# Antibody variants against a MerR family transcriptional regulator

The starting design is an antibody Fv that sits against helices and loops of its target, a MerR family transcriptional regulator from Flavobacteriaceae (possibly a single domain of it). Every structure and binding effect described here is computed, not measured.

Target sequence: MELTNLISVQQFCKHYKVPVSFINQLQELELVEIITMEETLCFPKSQIKEVEKIIRLHYELQINLEGVDAIYSLLKRVETLQDEIVMLNNKLNFYENL

Starting design: VH: QVQLVQSGAEVKKPGSSVKVSCKASGGTFNYLLIHWVRQAPGQGLEWMGEIFLEDGEADYNQRFKGRVTITADESTSTAYMELSSLRSEDTAVYYCARTVYYFGGALIDIWGQGTLVTVSS VL: DIVMTQTPLSLSVTPGQPASISCRSSQSSEDDDLPPILHWYLQKPGQSPQLLIYENDKRASGVPDRFSGSGSGTDFTLKISRVEAEDVGVYYCMQDDPGLTTFGQGTKLEIK

Computed backbone of the complex, before any changes:
Amino acid sequence: MELTNLISVQQFCKHYKVPVSFINQLQELELVEIITMEETLCFPKSQIKEVEKIIRLHYELQINLEGVDAIYSLLKRVETLQDEIVMLNNKLNFYENL
Amino acid sequence: QVQLVQSGAEVKKPGSSVKVSCKASGGTFNYLLIHWVRQAPGQGLEWMGEIFLEDGEADYNQRFKGRVTITADESTSTAYMELSSLRSEDTAVYYCARTVYYFGGALIDIWGQGTLVTVSS
Amino acid sequence: DIVMTQTPLSLSVTPGQPASISCRSSQSSEDDDLPPILHWYLQKPGQSPQLLIYENDKRASGVPDRFSGSGSGTDFTLKISRVEAEDVGVYYCMQDDPGLTTFGQGTKLEIK
Repeated sequence: MELTNLISVQQFCKHYKVPVSFINQLQELELVEIITMEETLCFPKSQIKEVEKIIRLHYELQINLEGVDAIYSLLKRVETLQDEIVMLNNKLNFYENL
Repeated sequence: QVQLVQSGAEVKKPGSSVKVSCKASGGTFNYLLIHWVRQAPGQGLEWMGEIFLEDGEADYNQRFKGRVTITADESTSTAYMELSSLRSEDTAVYYCARTVYYFGGALIDIWGQGTLVTVSS
Repeated sequence: DIVMTQTPLSLSVTPGQPASISCRSSQSSEDDDLPPILHWYLQKPGQSPQLLIYENDKRASGVPDRFSGSGSGTDFTLKISRVEAEDVGVYYCMQDDPGLTTFGQGTKLEIK
């Protein structure tokens, strides 16, 4: 993990006005990957948009973190099924064009 | 409801120091940082600094960095701003303020009532 | 370091007409992959400042929808679609990014 691809948890929390304990809770639910760099807690910049969405679900829509975790699990299953539908349709089209 | 209550008005001599308190009370406690802002008579708002309550780290406006000290006591939910080497130009109303997410989605901005500090000889 | 410049510094508006206030930052906050954070405050005569717009374009609780915010990078705008008598006061922008926190000079709004 390159330093240019990481953001400090402290910087992120000050920006979005959320407690660091919130980020720790996300780590415990495996919703964010926390990396320690020279005593500084960081996470990948690629996850900023996802954590921002979790903040909106939790604080603005009043969904507890257990509910957010469940929502993400369900969305991942939907995405998997959609990918499977696309793959099966591609296979069907191949056979019909033979 | 969360309120910020500041200490009372003070009259100080040039060269002395003042320490203004800002206590959070009421409602569900969920704040992260407190800003200190001053307003001289007839003038605009001037940001002095802030403190992140979780780790006690303060950041200062460079114009005040040698003279201002911002601290907090988590056990009493009170922040403090101390301004040293007072000058007549430091006569102003001093505000503490914070911004928190209201549990329910809206951002709530809470300001203290202001503390008038008068520096005169 | 960072300077927030508001224009105009004074504004006199006929009731029912629109008003627009601009705020320009001397430094951009966008290069950290985080959206810029700019707030708008109104200070009515004799009162503490009150939040109108937070995070560039979000209205604070209880703020009428005739107030709107926009902008990005270094240029931000507060618009009032129809000015009312209760809107008089001084409007301030505030950049609230870590390390870049500062207020603009203020814009005094008056009714003609």

Binder residues are marked VH or VL and numbered sequentially along each chain. Acidic side chains form salt bridges with the target's lysines: VH E57 and VH D59 with K14, VL D96 with K17, and VL D33 with K45. VH L33 lies against target K17, VL P98 against target K14, and VH Y101 against target Y59, while VL L34 covers target I7, H15 and Y16.

Each variant is built on and compared with the template, meaning the best design so far.

1. Gain, loss or no change from VH E54→I together with VL D33→F? A predicted loss, so the template stays. VH E54 only grazes target P19 and S21, whereas VL D33 pairs with target K45. Both replacements trade a negative charge for a hydrophobic group. The variant cannot be placed reliably on the target, so its contacts are unknown, and neither replacement can be singled out.

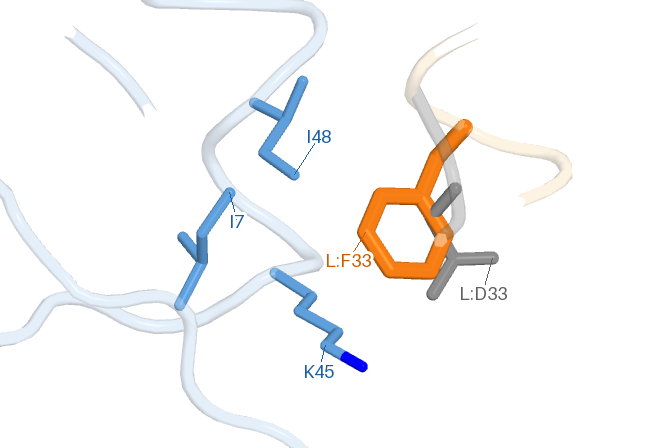
VL D33→F, with the old side chain in gray, the new one in orange, and target I7, K45 and I48 in blue. Throughout, dashed lines are the polar contacts of just the one model drawn; the description keeps to bonds found in a majority of the models.

2. Assume VH F52→E is introduced. Is binding predicted to drop? Yes, it is, and the replacement is set aside. This CDR-H2 phenylalanine has no consistent target contact in the template, and the variant has no dependable pose, so contacts do not explain the result. One possibility is that another carboxylate suits this already acidic loop poorly.

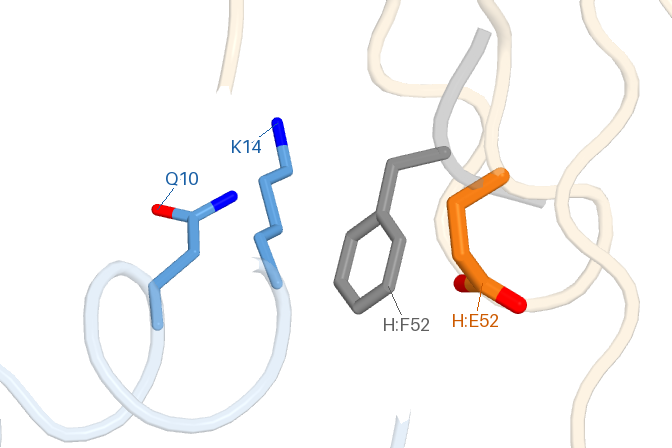
VH F52→E, shown with target Q10 and K14.

3. Is the VL D33→E variant worse at binding than the template? No, it is predicted to be about equivalent, and the template stands. The longer glutamate in CDR-L1 rests against target I48 in place of the salt bridge to target K45. That bridge may be dispensable, or the new packing may compensate.

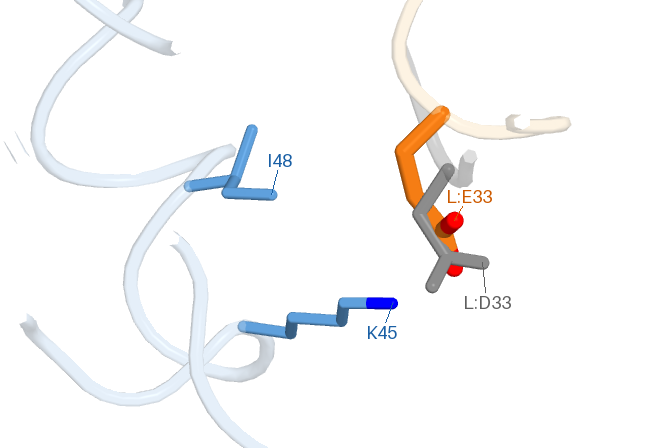
VL D33→E, shown with target K45 and I48.

4. How does VH F29→Y with VH G105→K look for binding? Promising: predicted binding improves, and this variant becomes the template. Neither original residue touches the target consistently. In CDR-H1, VH Y29 now brushes target Q62. In CDR-H3, VH K105 forms a salt bridge with target E52, although it also approaches the like-charged target K49. Target E60 gains packing from VH Y101 and a hydrogen bond from the VH G104 backbone. The CDR-H3 contacts offer a plausible explanation, but neither replacement is tested alone.

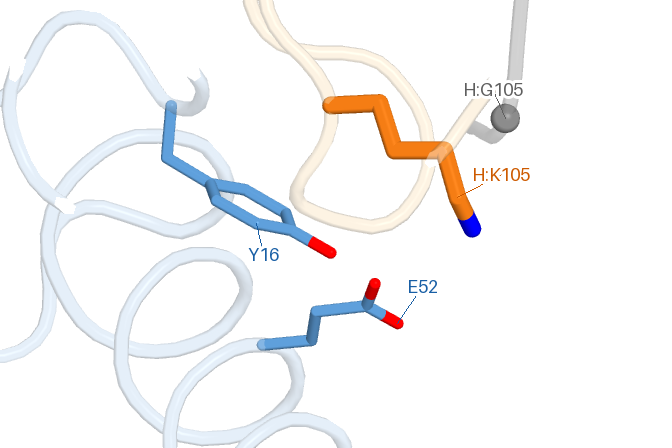
VH G105→K with target Y16 and E52, the old binder superimposed on the new pose.

5. How would binding shift if the binder took on VH E54→Y? It is predicted to weaken, so glutamate stays. VH E54 lightly touches target P19, S21, Q25 and Y59, while tyrosine finds no steady partner. VL L34 gains contact with target Q11, but the VH G104 bond to target E60 and VL P35 packing against target Y16 disappear. The bulky ring may disturb the fit well beyond its own loop.

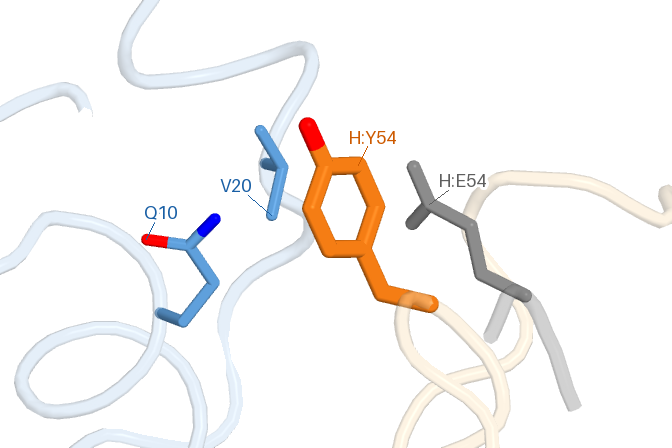
VH E54→Y with target Q10 and V20, the old binder superimposed on the new pose.

6. If only improved binding counts, does VH T28→I qualify? It doesn't; predicted binding is essentially flat, and the template is kept. Threonine only skims target Q62, and isoleucine makes no lasting contact, though nearby VH N30 now meets that glutamine. This CDR-H1 position appears peripheral.

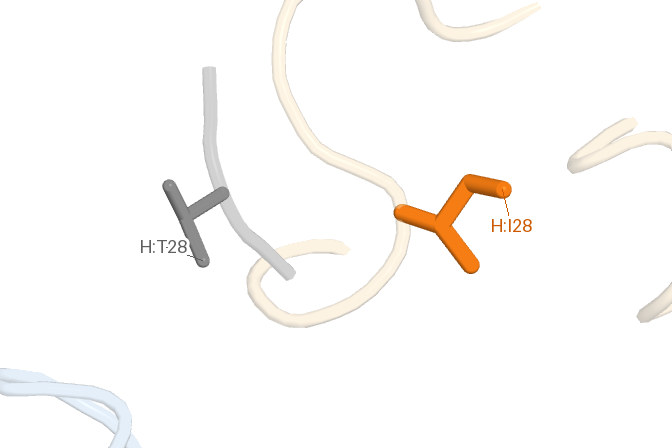
VH T28→I, the old binder superimposed on the new pose, with no target residue near enough to draw.

7. Gain, loss or no change from VH L33→D? A computed loss, and leucine is retained. Leucine lies against target K17, which aspartate hardly reaches. An acid beside a lysine sounds attractive, but lysine also has a long hydrocarbon stem, and this position probably serves to cover it.

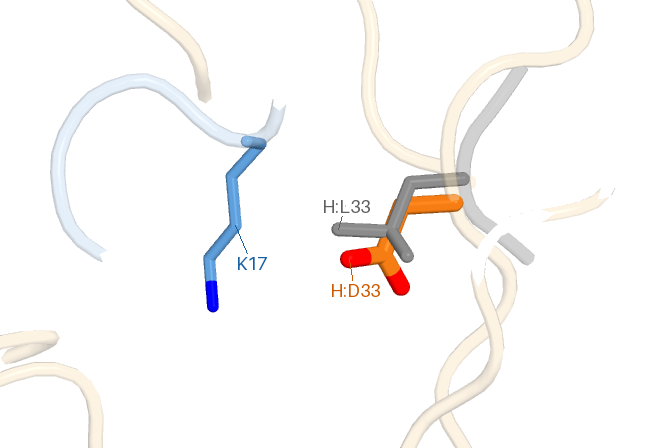
VH L33→D, shown with target K17.

8. Assume VH N30→G is introduced. Is binding predicted to drop? No, it is predicted to stay about level, leaving the template as it is. Asparagine hydrogen-bonds to the backbone of target H58 and rests against target H58 and Y59. Glycine keeps none of this, which suggests that these contacts contribute little overall.

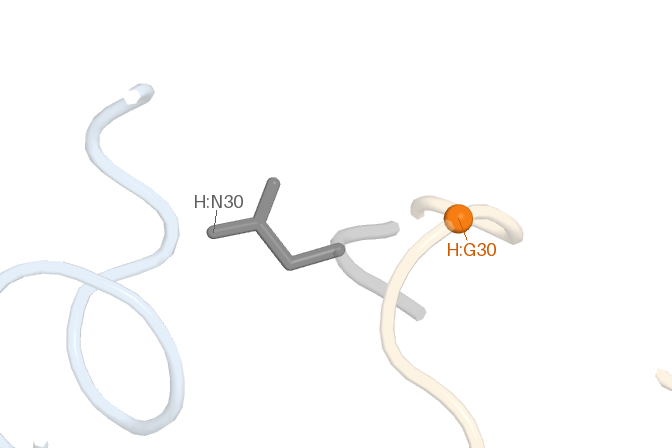
VH N30→G, the old binder superimposed on the new pose, with no target residue near enough to draw.

9. Is the VH N30→Q variant worse at binding than the template? No, it is computed to be roughly equal, and asparagine stays. Contacts with target H58 and Y59 give way to a backbone hydrogen bond to target Q62. VH Y31 also meets target Q62 and VH D55 bonds to target S21, but VH D59 loses its bridge to target K14 and VH Y101 leaves target V18. These changes seem to cancel.

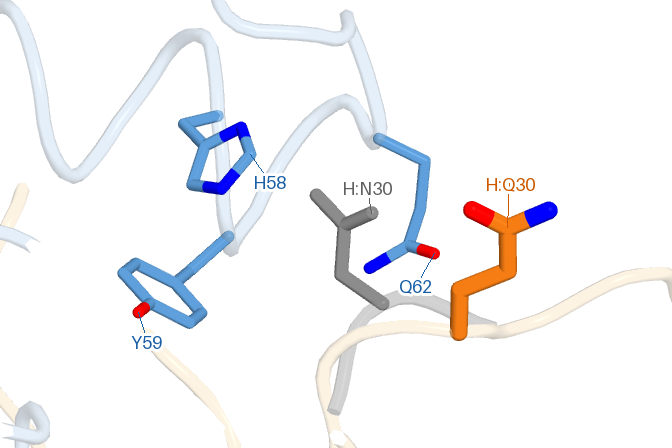
VH N30→Q, shown with target H58, Y59 and Q62.

10. How does VH A106→Q look for binding? Poor; predicted binding deteriorates, and alanine remains. This CDR-H3 alanine sits against target K17. Glutamine reaches target Y16 as well, while VL P35 loses its contact with that tyrosine. Despite added contacts to target S21 and Q11 elsewhere, a larger polar group may be costly to fit here.

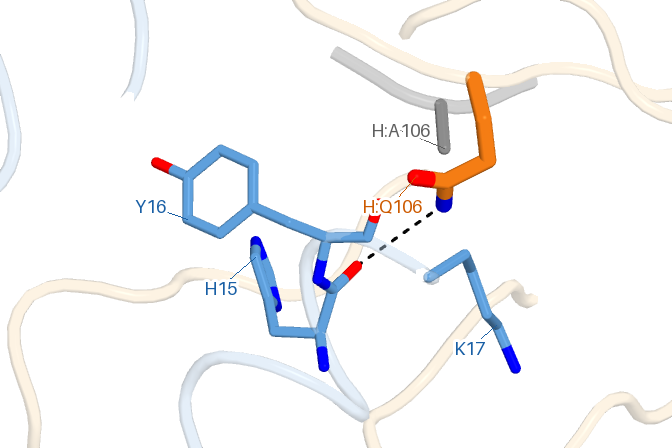
VH A106→Q, shown with target H15, Y16 and K17.

11. How would binding shift with both VH Y31→R and VL D96→I? It is predicted to weaken sharply, and neither is kept. In the template, VH Y31 just brushes target Y59, and VL D96 in CDR-L3 pairs with target K17. The variant yields no trustworthy pose. Depriving that lysine of a charge partner is a plausible cause, but the arginine's effect cannot be separated out.

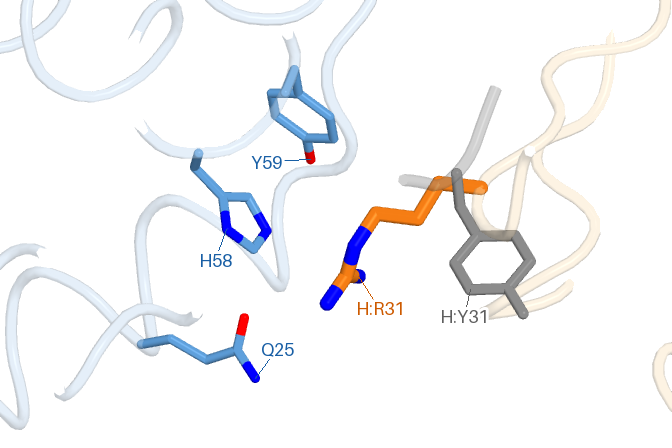
VH Y31→R, shown with target Q25, H58 and Y59.

12. Does VH F52→Y with VH G104→E qualify as an improvement? It doesn't; modelled binding goes down, and the template stands. In this template VH F52 covers target K17, V18 and P19. Tyrosine preserves that packing and adds a hydrogen bond to the target V18 backbone. VH E104, however, only grazes target R56 and E60, lacking the backbone bond that glycine makes to the latter. That loss may outweigh the new bonds, though the pairing leaves the cause open.

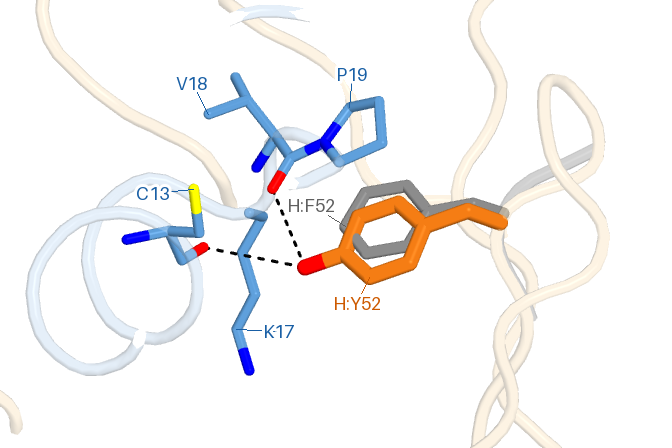
VH F52→Y, shown with target C13, K17, V18 and P19.

13. Gain, loss or no change from VL D33→E on the present template? No appreciable change is predicted, so aspartate stays. Glutamate still lies against target K45 but gives up the salt bridge. As in variant 3, the design seems able to do without that pairing when the side chain remains acidic.

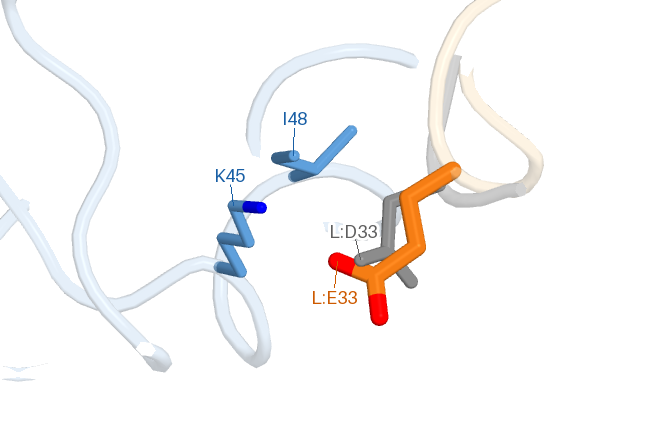
VL D33→E, shown with target K45 and I48.

14. Assume VL L34→F is introduced. Is binding predicted to drop? No, it is predicted to rise, and this becomes the template. Phenylalanine keeps leucine's contacts with target I7 and H15 and extends to target Q11, so the broader ring probably fills this patch better. Across the interface, VH N30 and VH Y31 engage target Q62, and VH E54 settles against target P19. Packing of VH Y101 with target V18 and of VL P35 with target Y16 is lost.

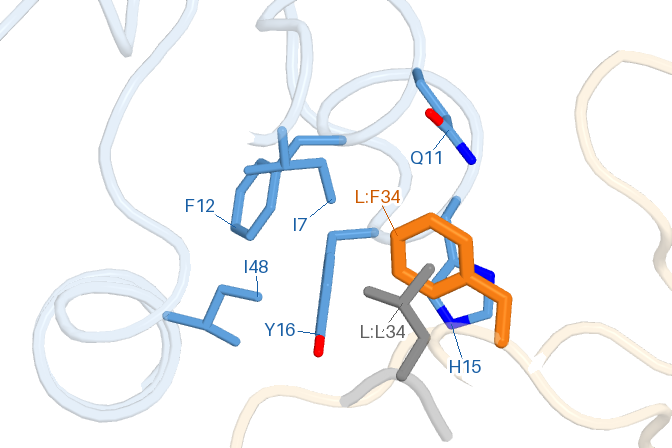
VL L34→F, shown with target I7, Q11, F12, H15, Y16 and I48.

15. Is the VH Y102→I variant worse at binding than the template? No, it is predicted to be comparable, and tyrosine is kept. Either side chain makes only glancing contact with target E60, so the ring at this CDR-H3 position apparently adds little.

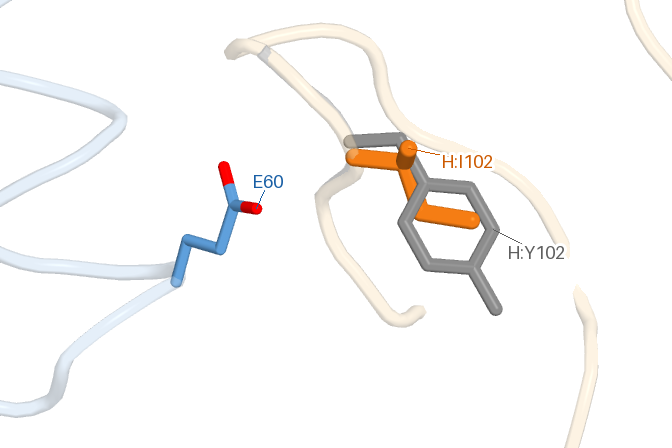
VH Y102→I, shown with target E60.

16. How does VH D55→I look for binding? Very poor; predicted binding falls steeply, and aspartate stays. Its hydrogen bond to target S21 is exchanged for nonpolar contact with target P19. VH E54 loses its packing against that proline, and VH N30 and VH Y31 let go of target Q62. The short polar side chain may help seat both CDR-H2 and CDR-H1.

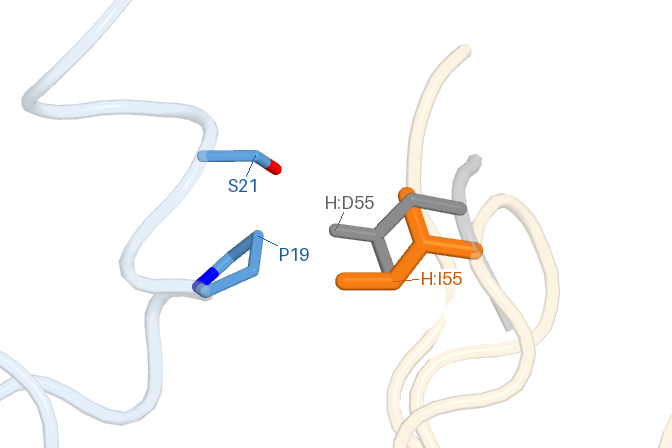
VH D55→I, shown with target P19 and S21.

17. How would binding shift if the binder took on VL P98→L? It is predicted to strengthen, making this the new template. Proline lies against target K14 and H15, whereas leucine meets target Q11. In addition, VL I37 contacts target H15, and the VL G99 backbone hydrogen-bonds to target K17. Removing proline's rigid ring may let CDR-L3 settle more favorably.

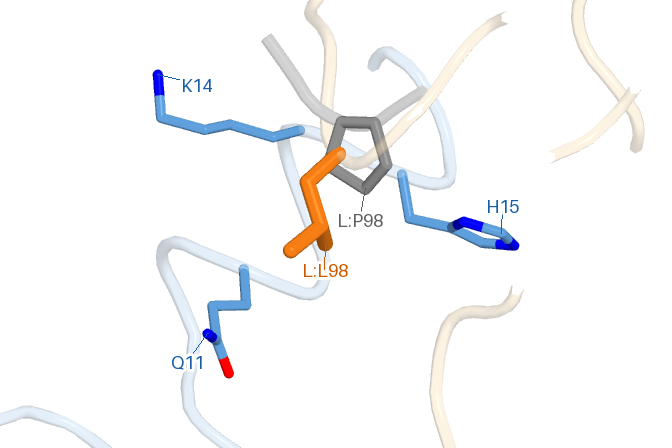
VL P98→L, shown with target Q11, K14 and H15.

18. If only improved binding counts, does VH L33→Y qualify? It doesn't; predicted binding declines, and leucine is retained. Tyrosine still lies against target K17, but the hydrogen bonds from VH N30 to target Q62 and from VH D55 to target S21 vanish, as does VH E54 packing with target P19. Together with variant 7, this suggests that the position prefers a medium-sized nonpolar side chain.

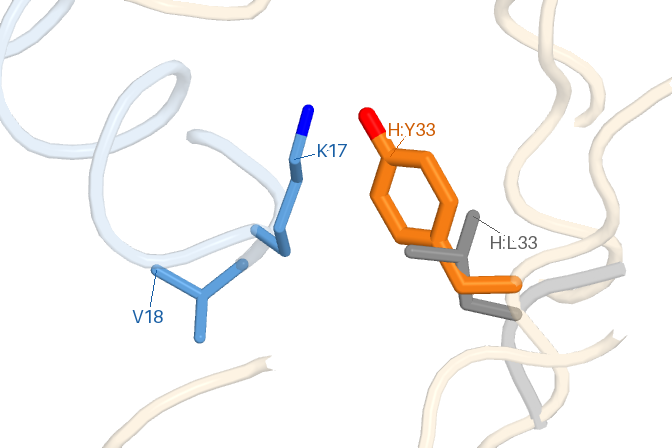
VH L33→Y, shown with target K17 and V18.

The best design overall is variant 17, which carries VH F29→Y, VH G105→K, VL L34→F and VL P98→L. It is predicted to bind far better than the starting design, with moderate confidence in the modelled interface.

Final design: VH: QVQLVQSGAEVKKPGSSVKVSCKASGGTYNYLLIHWVRQAPGQGLEWMGEIFLEDGEADYNQRFKGRVTITADESTSTAYMELSSLRSEDTAVYYCARTVYYFGKALIDIWGQGTLVTVSS VL: DIVMTQTPLSLSVTPGQPASISCRSSQSSEDDDFPPILHWYLQKPGQSPQLLIYENDKRASGVPDRFSGSGSGTDFTLKISRVEAEDVGVYYCMQDDLGLTTFGQGTKLEIK

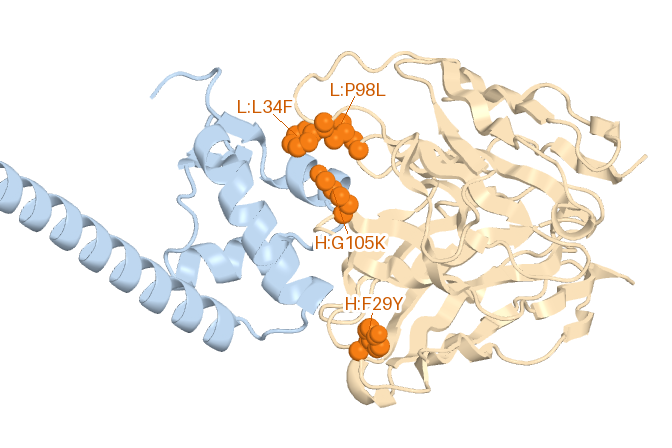
The whole final complex, with the target in pale blue, the binder in pale orange, and side chains that differ from the start as orange spheres.

The predictions favor a binder that gives the target's lysines both charge partners and nonpolar cover. Target K17 is central: VH E50 and VL D96 supply carboxylates, while medium-sized VH L33, aromatic VH F52 and small VH A106 lie against it. VH D59 pairs with target K14, and VH D55 offers a short hydrogen-bonding side chain to target S21.

On one flank, the models favor larger hydrophobic groups, with VL F34 over target I7, Q11, F12 and H15, and VL L98 beside target Q11. On the other, they favor a design with basic VH K105 facing target E52, aromatic VH Y31 and VH Y101 against target Y59, and the backbone of VH F103 and VH G104 bonded to target E60.

The replacements tried at VH 28, 30 and 102, and glutamate at VL 33, make little predicted difference. The predictions argue against aspartate or tyrosine at VH 33, glutamate at VH 52 and glutamine at VH 106. They also argue against trading interface acids for hydrophobic or aromatic side chains: every variant that does so at VH 54, VH 55, VL 33 or VL 96 fares worse, although only the two VH positions are tested that way alone.